The target was dihydrofolate reductase from Thermotogota.

Target sequence: MRKIIIAAVTVNGYLSHSETESSHWTSKADKRFFREATSGGRGVIIVGRKTYETIPGGLPGRQMVVLTTQPKCFPNTPGVVFRSDPVEIILTDMEAKGYTESWIAGGRQVYTLFLRKGYVDEIYLTVEPVLFDRGIPFLSELAQDTPLSLISQRLLDDQTVLLHYRTPFSGG

Starting binder sequence: GPPTLQEYWFYYKYEVDDADPATHRRMSRALRRRLRRLARRDPVAARALAALERFVRNGDDADRHELIDLLAPLVRRYG

Co-folded model of the target and the binder:
Amino acid sequence: MRKIIIAAVTVNGYLSHSETESSHWTSKADKRFFREATSGGRGVIIVGRKTYETIPGGLPGRQMVVLTTQPKCFPNTPGVVFRSDPVEIILTDMEAKGYTESWIAGGRQVYTLFLRKGYVDEIYLTVEPVLFDRGIPFLSELAQDTPLSLISQRLLDDQTVLLHYRTPFSGG
Amino acid sequence: GPPTLQEYWFYYKYEVDDADPATHRRMSRALRRRLRRLARRDPVAARALAALERFVRNGDDADRHELIDLLAPLVRRYG
């Protein structure tokens, strides 16, 4: 199963202005890319609780896993499962269910968690043509520097760049 | 069955720019009817209806963005 980070950042590396802000600020082109990348029916979307709280009831036609220490505090929601299990167990369960892709869709703590554990094969990073004065950075501390290999880059529109990287954990 | 408020939220956030005109008209009429019913008792629905009408009229991203942000709490309240 491919494990893929999908994220949008400012030129200066911010995800949002605050932990409660949604991805409303990103370009139309980024939103189109996200929709197309996650629409394949073979993927599961993995998010943290704070990111889920910006998404009202999940994403239609998509399976979502929400990482939370309190899974029983959430109502039954079609297409959404709430898990407190170790990430290893969650990934094994998703692979056993036949998912071929996991889309790690944020936030900062979830991106950092998966990278620290080496559970990321690829990164899709949209770079939005804006600088934030302050905000939530893409990552917390990773424990070590993680070199990446560029797979591709392209313009999503005339101002917005998509970067596609392979991690050193890919294939392993 | 008719689209849920969550499906409207997703449509205006992720799909509307690629929708054909017939789909856009159908979705906008259906959402307008839903929001008119909710607006009788919910001021957030009244604001969402106003943003929808401006977006339908002018196609401005600011109105679409406002509609998306106002639909989110309505989804939480009504599904």
């Amino acid at each position: 199963m491919r494990k893929i980070i999908i994220a949008a950042v400012t030129v200066n590396g911010y995800l949002s202005h605050s932990e409660t802000e949604s991805s409303h600020w990103t370009s139309k082109a980024d939103k189109r890319f996200f929709r197309e990348a996650t629409s394949g029916g073979r993927g599961v979307i993995i998010v943290g609780r704070k990111t889920y709280e910006t998404i009202p009831g999940g994403l239609p036609g998509r399976q979502m896993v929400v990482l939370t220490t309190q899974p029983k505090c959430f109502p039954n929601t079609p297409g959404v499962v709430f898990r407190s299990d170790p990430v290893e167990i969650i990934l094994t369960d998703m692979e056993a269910k036949g998912y071929t892709e996991s889309w790690i869709a944020g936030g900062r703590q979830v991106y950092t968690l998966f990278l620290r554990k080496g559970y990321v094969d690829e990164i899709y990073l949209t770079v939005e043509p804006v600088l934030f004065d302050r905000g939530i950075p893409f990552l917390s501390e990773l424990a070590q520097d993680t070199p990446l290999s560029l797979i591709s880059q392209r313009l999503l529109d005339d101002q917005t760049v998509l970067l596609h990287y392979r991690t050193p954990f890919s294939g392993g | 069955g008719p689209p849920t408020l969550q499906e409207y939220w997703f449509y205006y956030k992720y799909e509307v720019d690629d929708a054909d005109p017939a789909t856009h008209r159908r979705m906008s009429r259906a959402l307008r009817r839903r929001l008119r019913r909710l607006a009788r008792r919910d001021p957030v629905a009244a604001r969402a209806l106003a943003a929808l009408e401006r977006f339908v009229r002018n196609g401005d991203d600011a109105d679409r963005h406002e509609l998306i942000d106002l639909l989110a709490p309505l989804v939480r309240r009504y599904g």

Every structure and binding outcome described here was predicted by computation, and none was measured.

Round 1 tested Q6N in the binder's first helix. Q6 hydrogen-bonded to the target's backbone at P56, G57 and G58, and lay against G57 and P60. Under the Q6N variant, interaction with the target was predicted to be favoured, and it became the reference. N6 kept all but the P56 bond, and binder R76 gained contact with P56. The shorter amide may have let this loop sit closer.

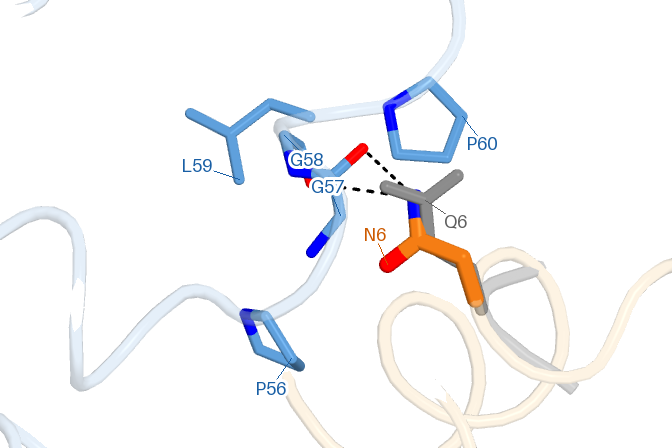
Q6N beside target residues P56 to P60, with the old side chain gray, the new one orange and the target's residues blue. Each close-up shows one of several predicted models, with close polar atoms joined by dashes; the text follows the consensus of the predictions, so the two can differ.

Round 2 tried H65K in the fourth helix, where H65 only grazed target H24. Within the binder, the change left predicted affinity about the same, and the reference stayed. K65 rested against H24, but the fuller contact apparently added little.

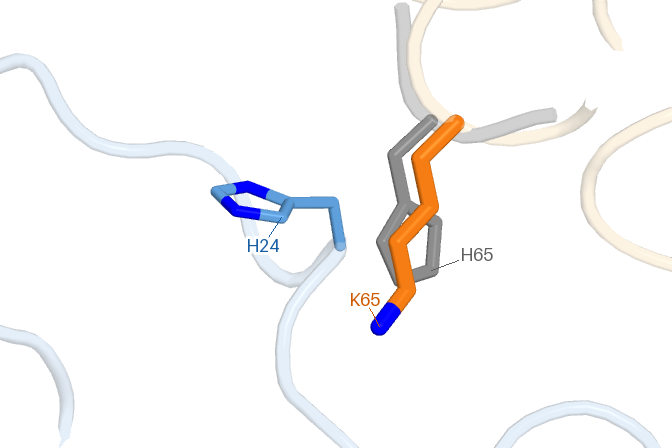
H65K beside target H24.

Round 3 shortened the same side chain with H65A. As for this replacement, the modelled binder ended up binding about as well as before, and it was not adopted. A65 had no lasting target contact, suggesting that the brush with H24 was dispensable.

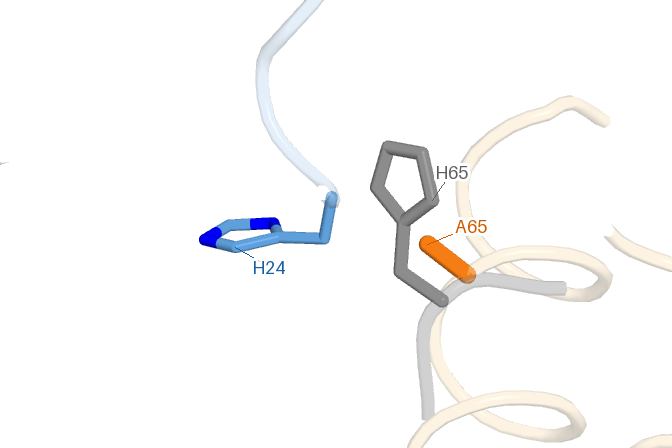
H65A beside target H24.

Round 4 combined N6F, K13R, D18A and D69H. On the target, N6 had bonded to G57 and G58, K13 had bonded to S23 and leaned on K31, D18 had formed salt bridges with R32 and R35, and D69 had skimmed S22. Predicted interaction was strongly disfavoured, and the set was dropped. No reliable binding arrangement emerged. Losing the amide at 6 or the charge at 18 could have hurt, but no replacement could be singled out.

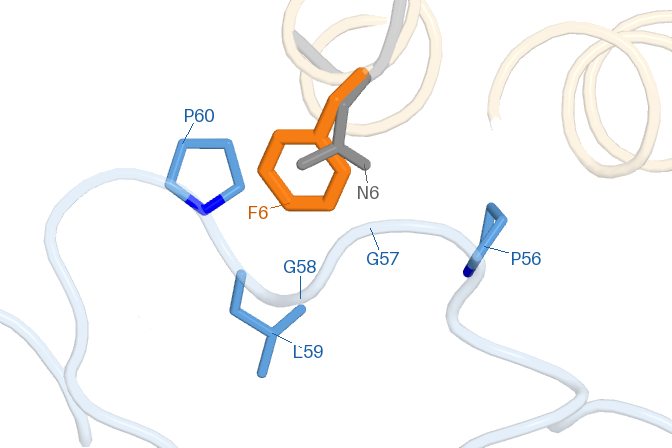
N6F laid onto the earlier design's pose, beside target residues P56 to P60.

Round 5 made D69Y, where the fourth helix just reached target S22. The change did not appreciably alter predicted affinity, and D69 stayed. Y69 found no steady partner, and binder N6 lost its bond to target G57. The ring seemed to have nothing to settle against.

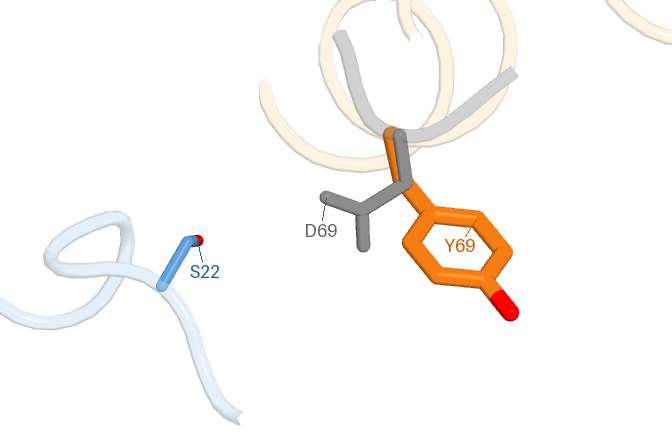
D69Y beside target S22.

Round 6 introduced E7F in the first helix, where E7 lay against target P60. The binder ended up binding far worse in the prediction, so E7 was retained. F7 scarcely reached P60 and binder N6 lost its bond to target G57, although binder E15 and D18 gained packing against target R35 and R32, respectively. The rigid ring may have shifted the helix, and it also removed a negative charge near a basic surface.

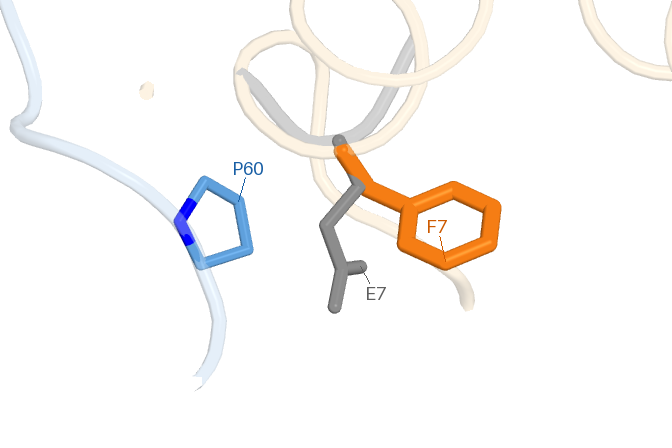
E7F beside target P60.

Round 7 lengthened an acidic side chain with D18E. D18 paired with target R32 and R35. Under this variant, predicted interaction was disfavoured, and the reference stood. E18 kept both salt bridges, but binder W9 lost contact with target P56. Accommodating the extra methylene probably nudged the helix, so charge alone seemed insufficient here.

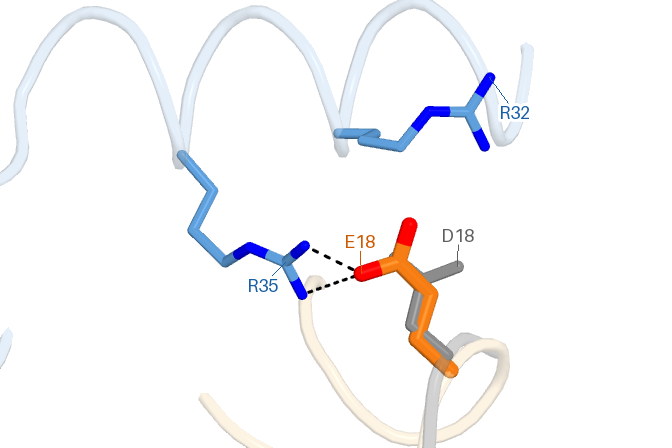
D18E beside target R32 and R35.

Round 8 combined K13Y, E15W, D17N and D18M along the first helix. K13 had contacted target S23 and K31, E15 had grazed R35, D17 had paired with K28, and D18 with R32 and R35. Together the changes sharply decreased predicted affinity and were discarded. The binder could not be placed with confidence. Removing three acids opposite lysine and arginines was a plausible cause, though the individual effects were not separated.

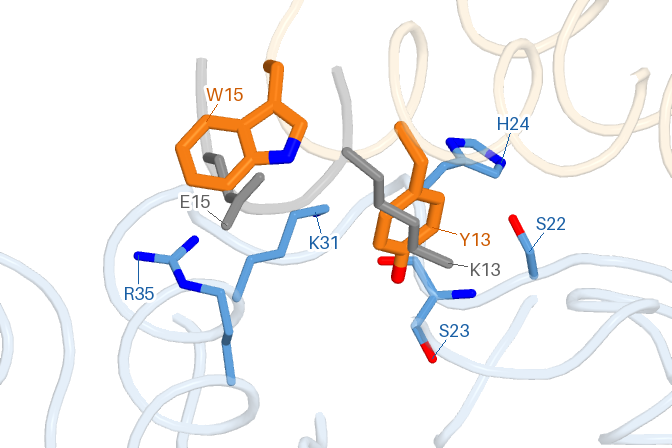
K13Y and E15W beside target S22, S23, H24, K31 and R35.

Round 9 tested Y14A. Y14 nestled against K31, F34 and R35 on a target helix, and its backbone hydrogen-bonded to R35. The modelled binder ended up binding far worse, and the reference was kept. No dependable complex was obtained. Alanine presumably left empty the space where the ring had met F34 and the hydrocarbon stems of the two basic residues.

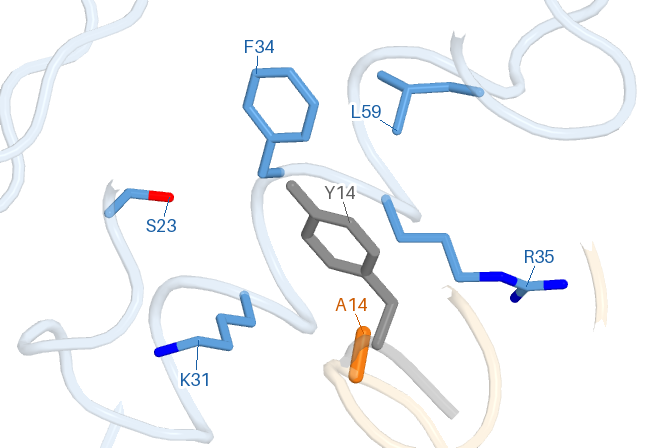
Y14A beside target S23, K31, F34, R35 and L59.

Round 10 tried H65M, again at the light contact with target H24. Under the H65M variant, predicted interaction was essentially unaffected, and H65 remained. M65 likewise only brushed H24. With lysine, alanine and methionine all tolerated in this reference, the position appeared to contribute little.

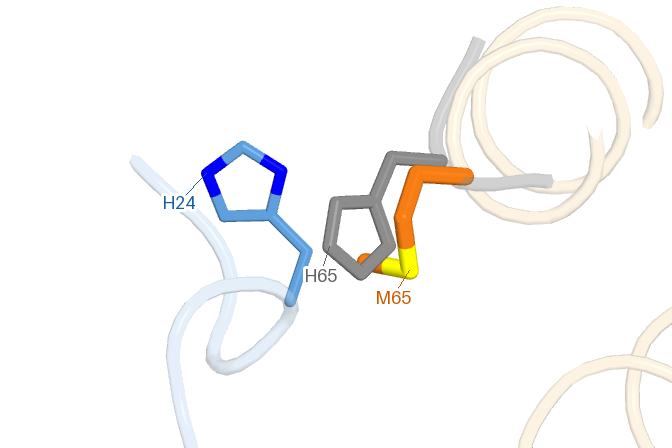
H65M beside target H24.

Round 11 made V75L in the fourth helix, where V75 sat against target P56. The change decreased the binder's predicted affinity and was set aside. L75 still met P56, but binder W9 no longer did, and binder N6 lost its bond to target G57. The longer side chain probably pushed this loop away from the first helix.

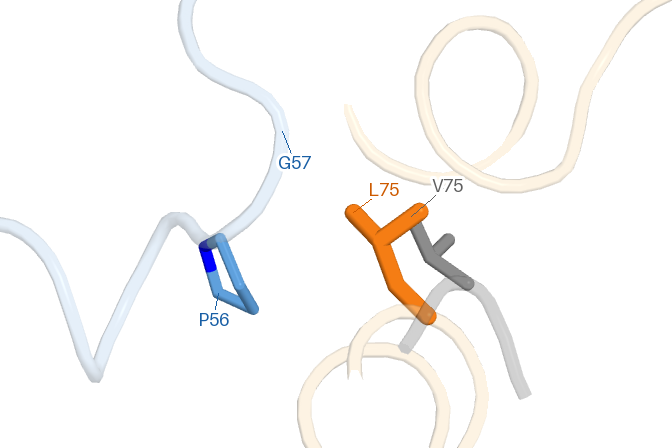
V75L beside target P56 and G57.

Round 12 tested Y14W, enlarging the ring that lay against target K31, F34 and R35. As for Y14W, the binder ended up with far weaker predicted binding, and it was not taken forward. Its placement was uncertain. Together with Y14A, this suggested a space fitted to a six-membered ring, too large for alanine and too tight for an indole.

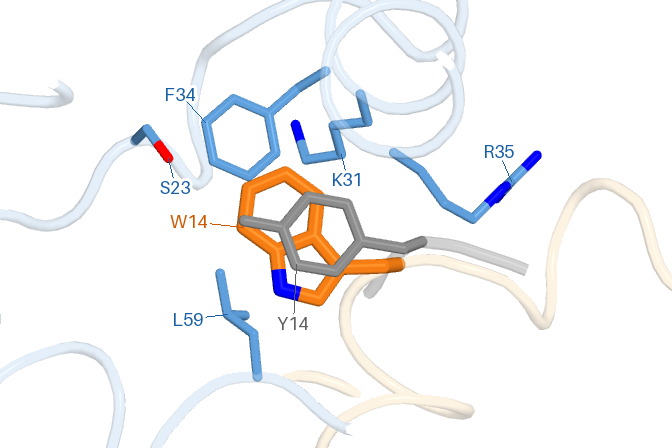
Y14W beside target S23, K31, F34, R35 and L59.

Round 13 placed A50R in the third helix, where A50 had no regular target contact. Predicted interaction was about unchanged, as the binder gained no contact through R50, and the reference stayed. The position was probably too remote to matter.

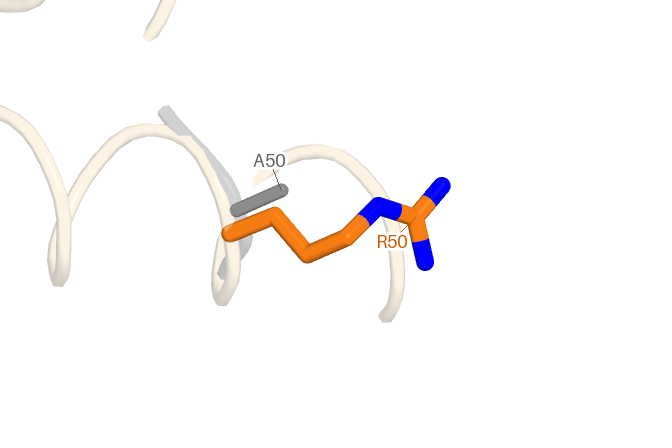
A50R, with no target residue close enough to be drawn.

Round 14 tried D69E, lengthening the acid that skimmed target S22. Within the binder, the change increased predicted affinity, and this design became the reference. E69 still only skimmed S22, while binder F10 gained packing against target R35. The local contacts did not explain the gain, although glutamate generally suits a helix better than aspartate does.

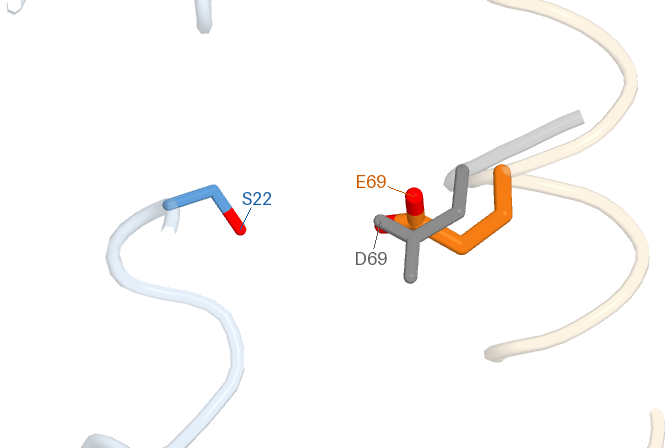
D69E beside target S22.

Round 15 applied H65K to the reference carrying E69, in which H65 still grazed target H24. The binder ended up binding far worse in the model, and H65 was kept. No trustworthy arrangement was found, although the same replacement had been neutral alongside D69. The contacts offered no explanation, but positions 65 and 69 lay one helical turn apart and may have influenced each other.

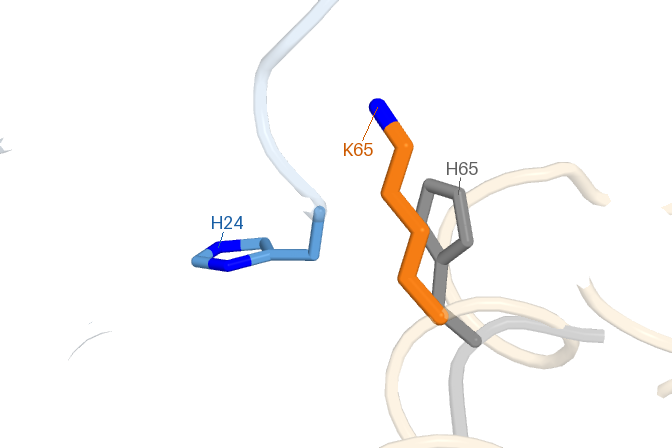
H65K in the E69 design, beside target H24.

Round 16 combined K13Y, Y14F, R64Q and I68T. K13 had bonded to target S23 and leaned on K31, while Y14 had lain against K31 and F34 with a backbone bond to R35. R64 had grazed target K28, and I68 had no steady partner. Under this variant, predicted interaction was favoured, and all four replacements entered the reference.

Y13 hydrogen-bonded to the target backbone at S23 and H24 and rested on H24 and K31. F14 kept the tyrosine's contacts and added packing against R35, Q64 hydrogen-bonded to K28, and T68 made no regular contact. Better anchoring of the loop and less positive charge near K31 and K28 could both have helped, but the credit could not be divided. K13Y had also been in round 8, so that loss probably depended on the surrounding sequence.

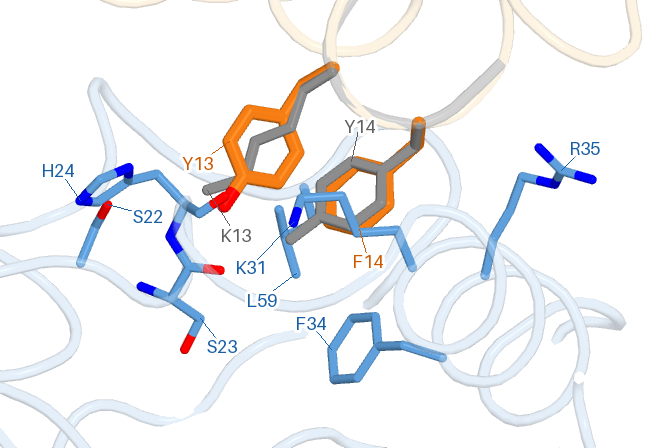
Y14F and K13Y beside target S22, S23, H24, K31, F34, R35 and L59.

Round 17 combined Y13F, D17E, D61A and A72D. Y13 had contacted target S23, H24 and K31, both aspartates had formed salt bridges with K28, and A72 had sat against P56. The changes greatly decreased predicted affinity, and none was kept. The model gave no convincing complex. Losing the tyrosine hydroxyl, disturbing the pairing with K28 or placing a charge against proline could each have contributed.

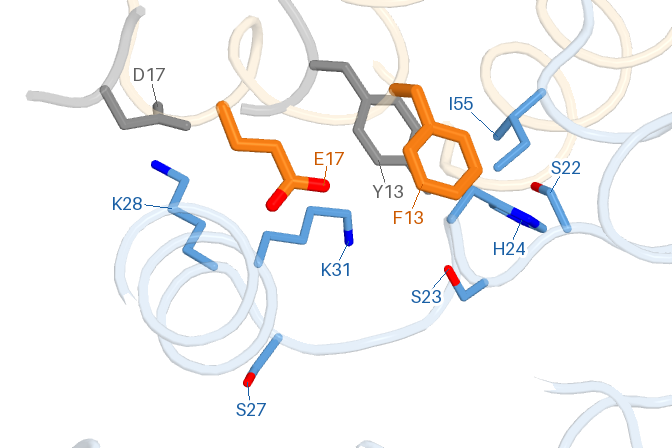
Y13F and D17E beside target S22, S23, H24, S27, K28, K31 and I55.

Round 18 tested F10L in the first helix, where F10 lay against target L59, P60 and R62. As for F10L, the binder ended up with far poorer predicted binding, and F10 stayed. The variant had no well-defined position on the target. Leucine was also hydrophobic, so the broad, flat ring was probably what this surface needed.

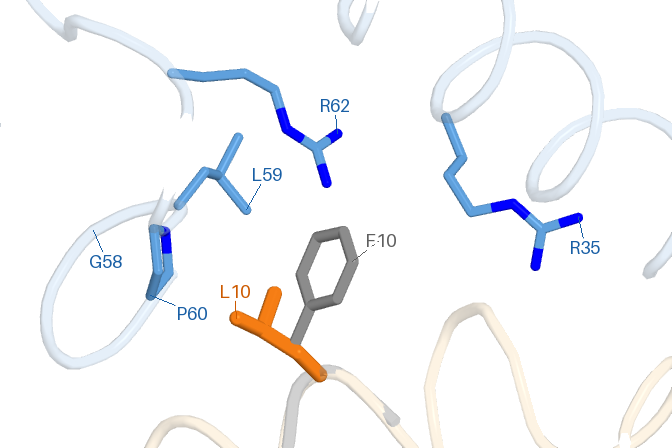
F10L beside target R35, G58, L59, P60 and R62.

The best design overall came from round 16 and carried Q6N, K13Y, Y14F, R64Q, I68T and D69E. It was predicted to bind far better than the starting binder, with a confidently modelled interface.

Final binder sequence: GPPTLNEYWFYYYFEVDDADPATHRRMSRALRRRLRRLARRDPVAARALAALERFVRNGDDADQHELTELLAPLVRRYG

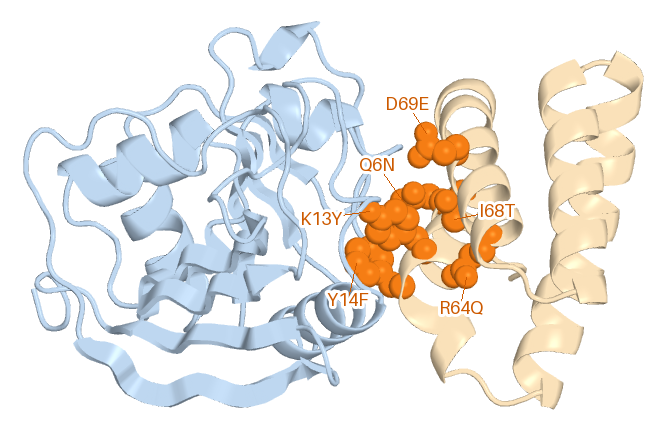
The final complex, with the target pale blue, the binder pale orange and side chains that differ from the start shown as orange spheres.

Overall, the predictions favoured a first helix with closely fitted aromatic side chains: F10 against target L59, P60 and R62, and a six-membered ring at 14 against K31, F34 and R35. Binder W9, never varied, covered target I55, P56 and L59. The target's exposed loop backbone suited hydrogen-bonding partners, with N6 at G58 and Y13 at S23 and H24, though Y13 was only tested in combinations.

The favoured design met the target's basic residues with acids: D18 opposite R32 and R35, and D17 and D61 opposite K28, joined by the neutral Q64. It kept E7 against target P60 and the compact A72 and V75 against P56, and glutamate was preferred at 69. The predictions argued against leucine at 10, a much smaller or larger residue at 14, phenylalanine at 7, extra length at 18 or 75, and lysine at 65 alongside E69. Combinations that stripped acids from the salt bridges also fared poorly.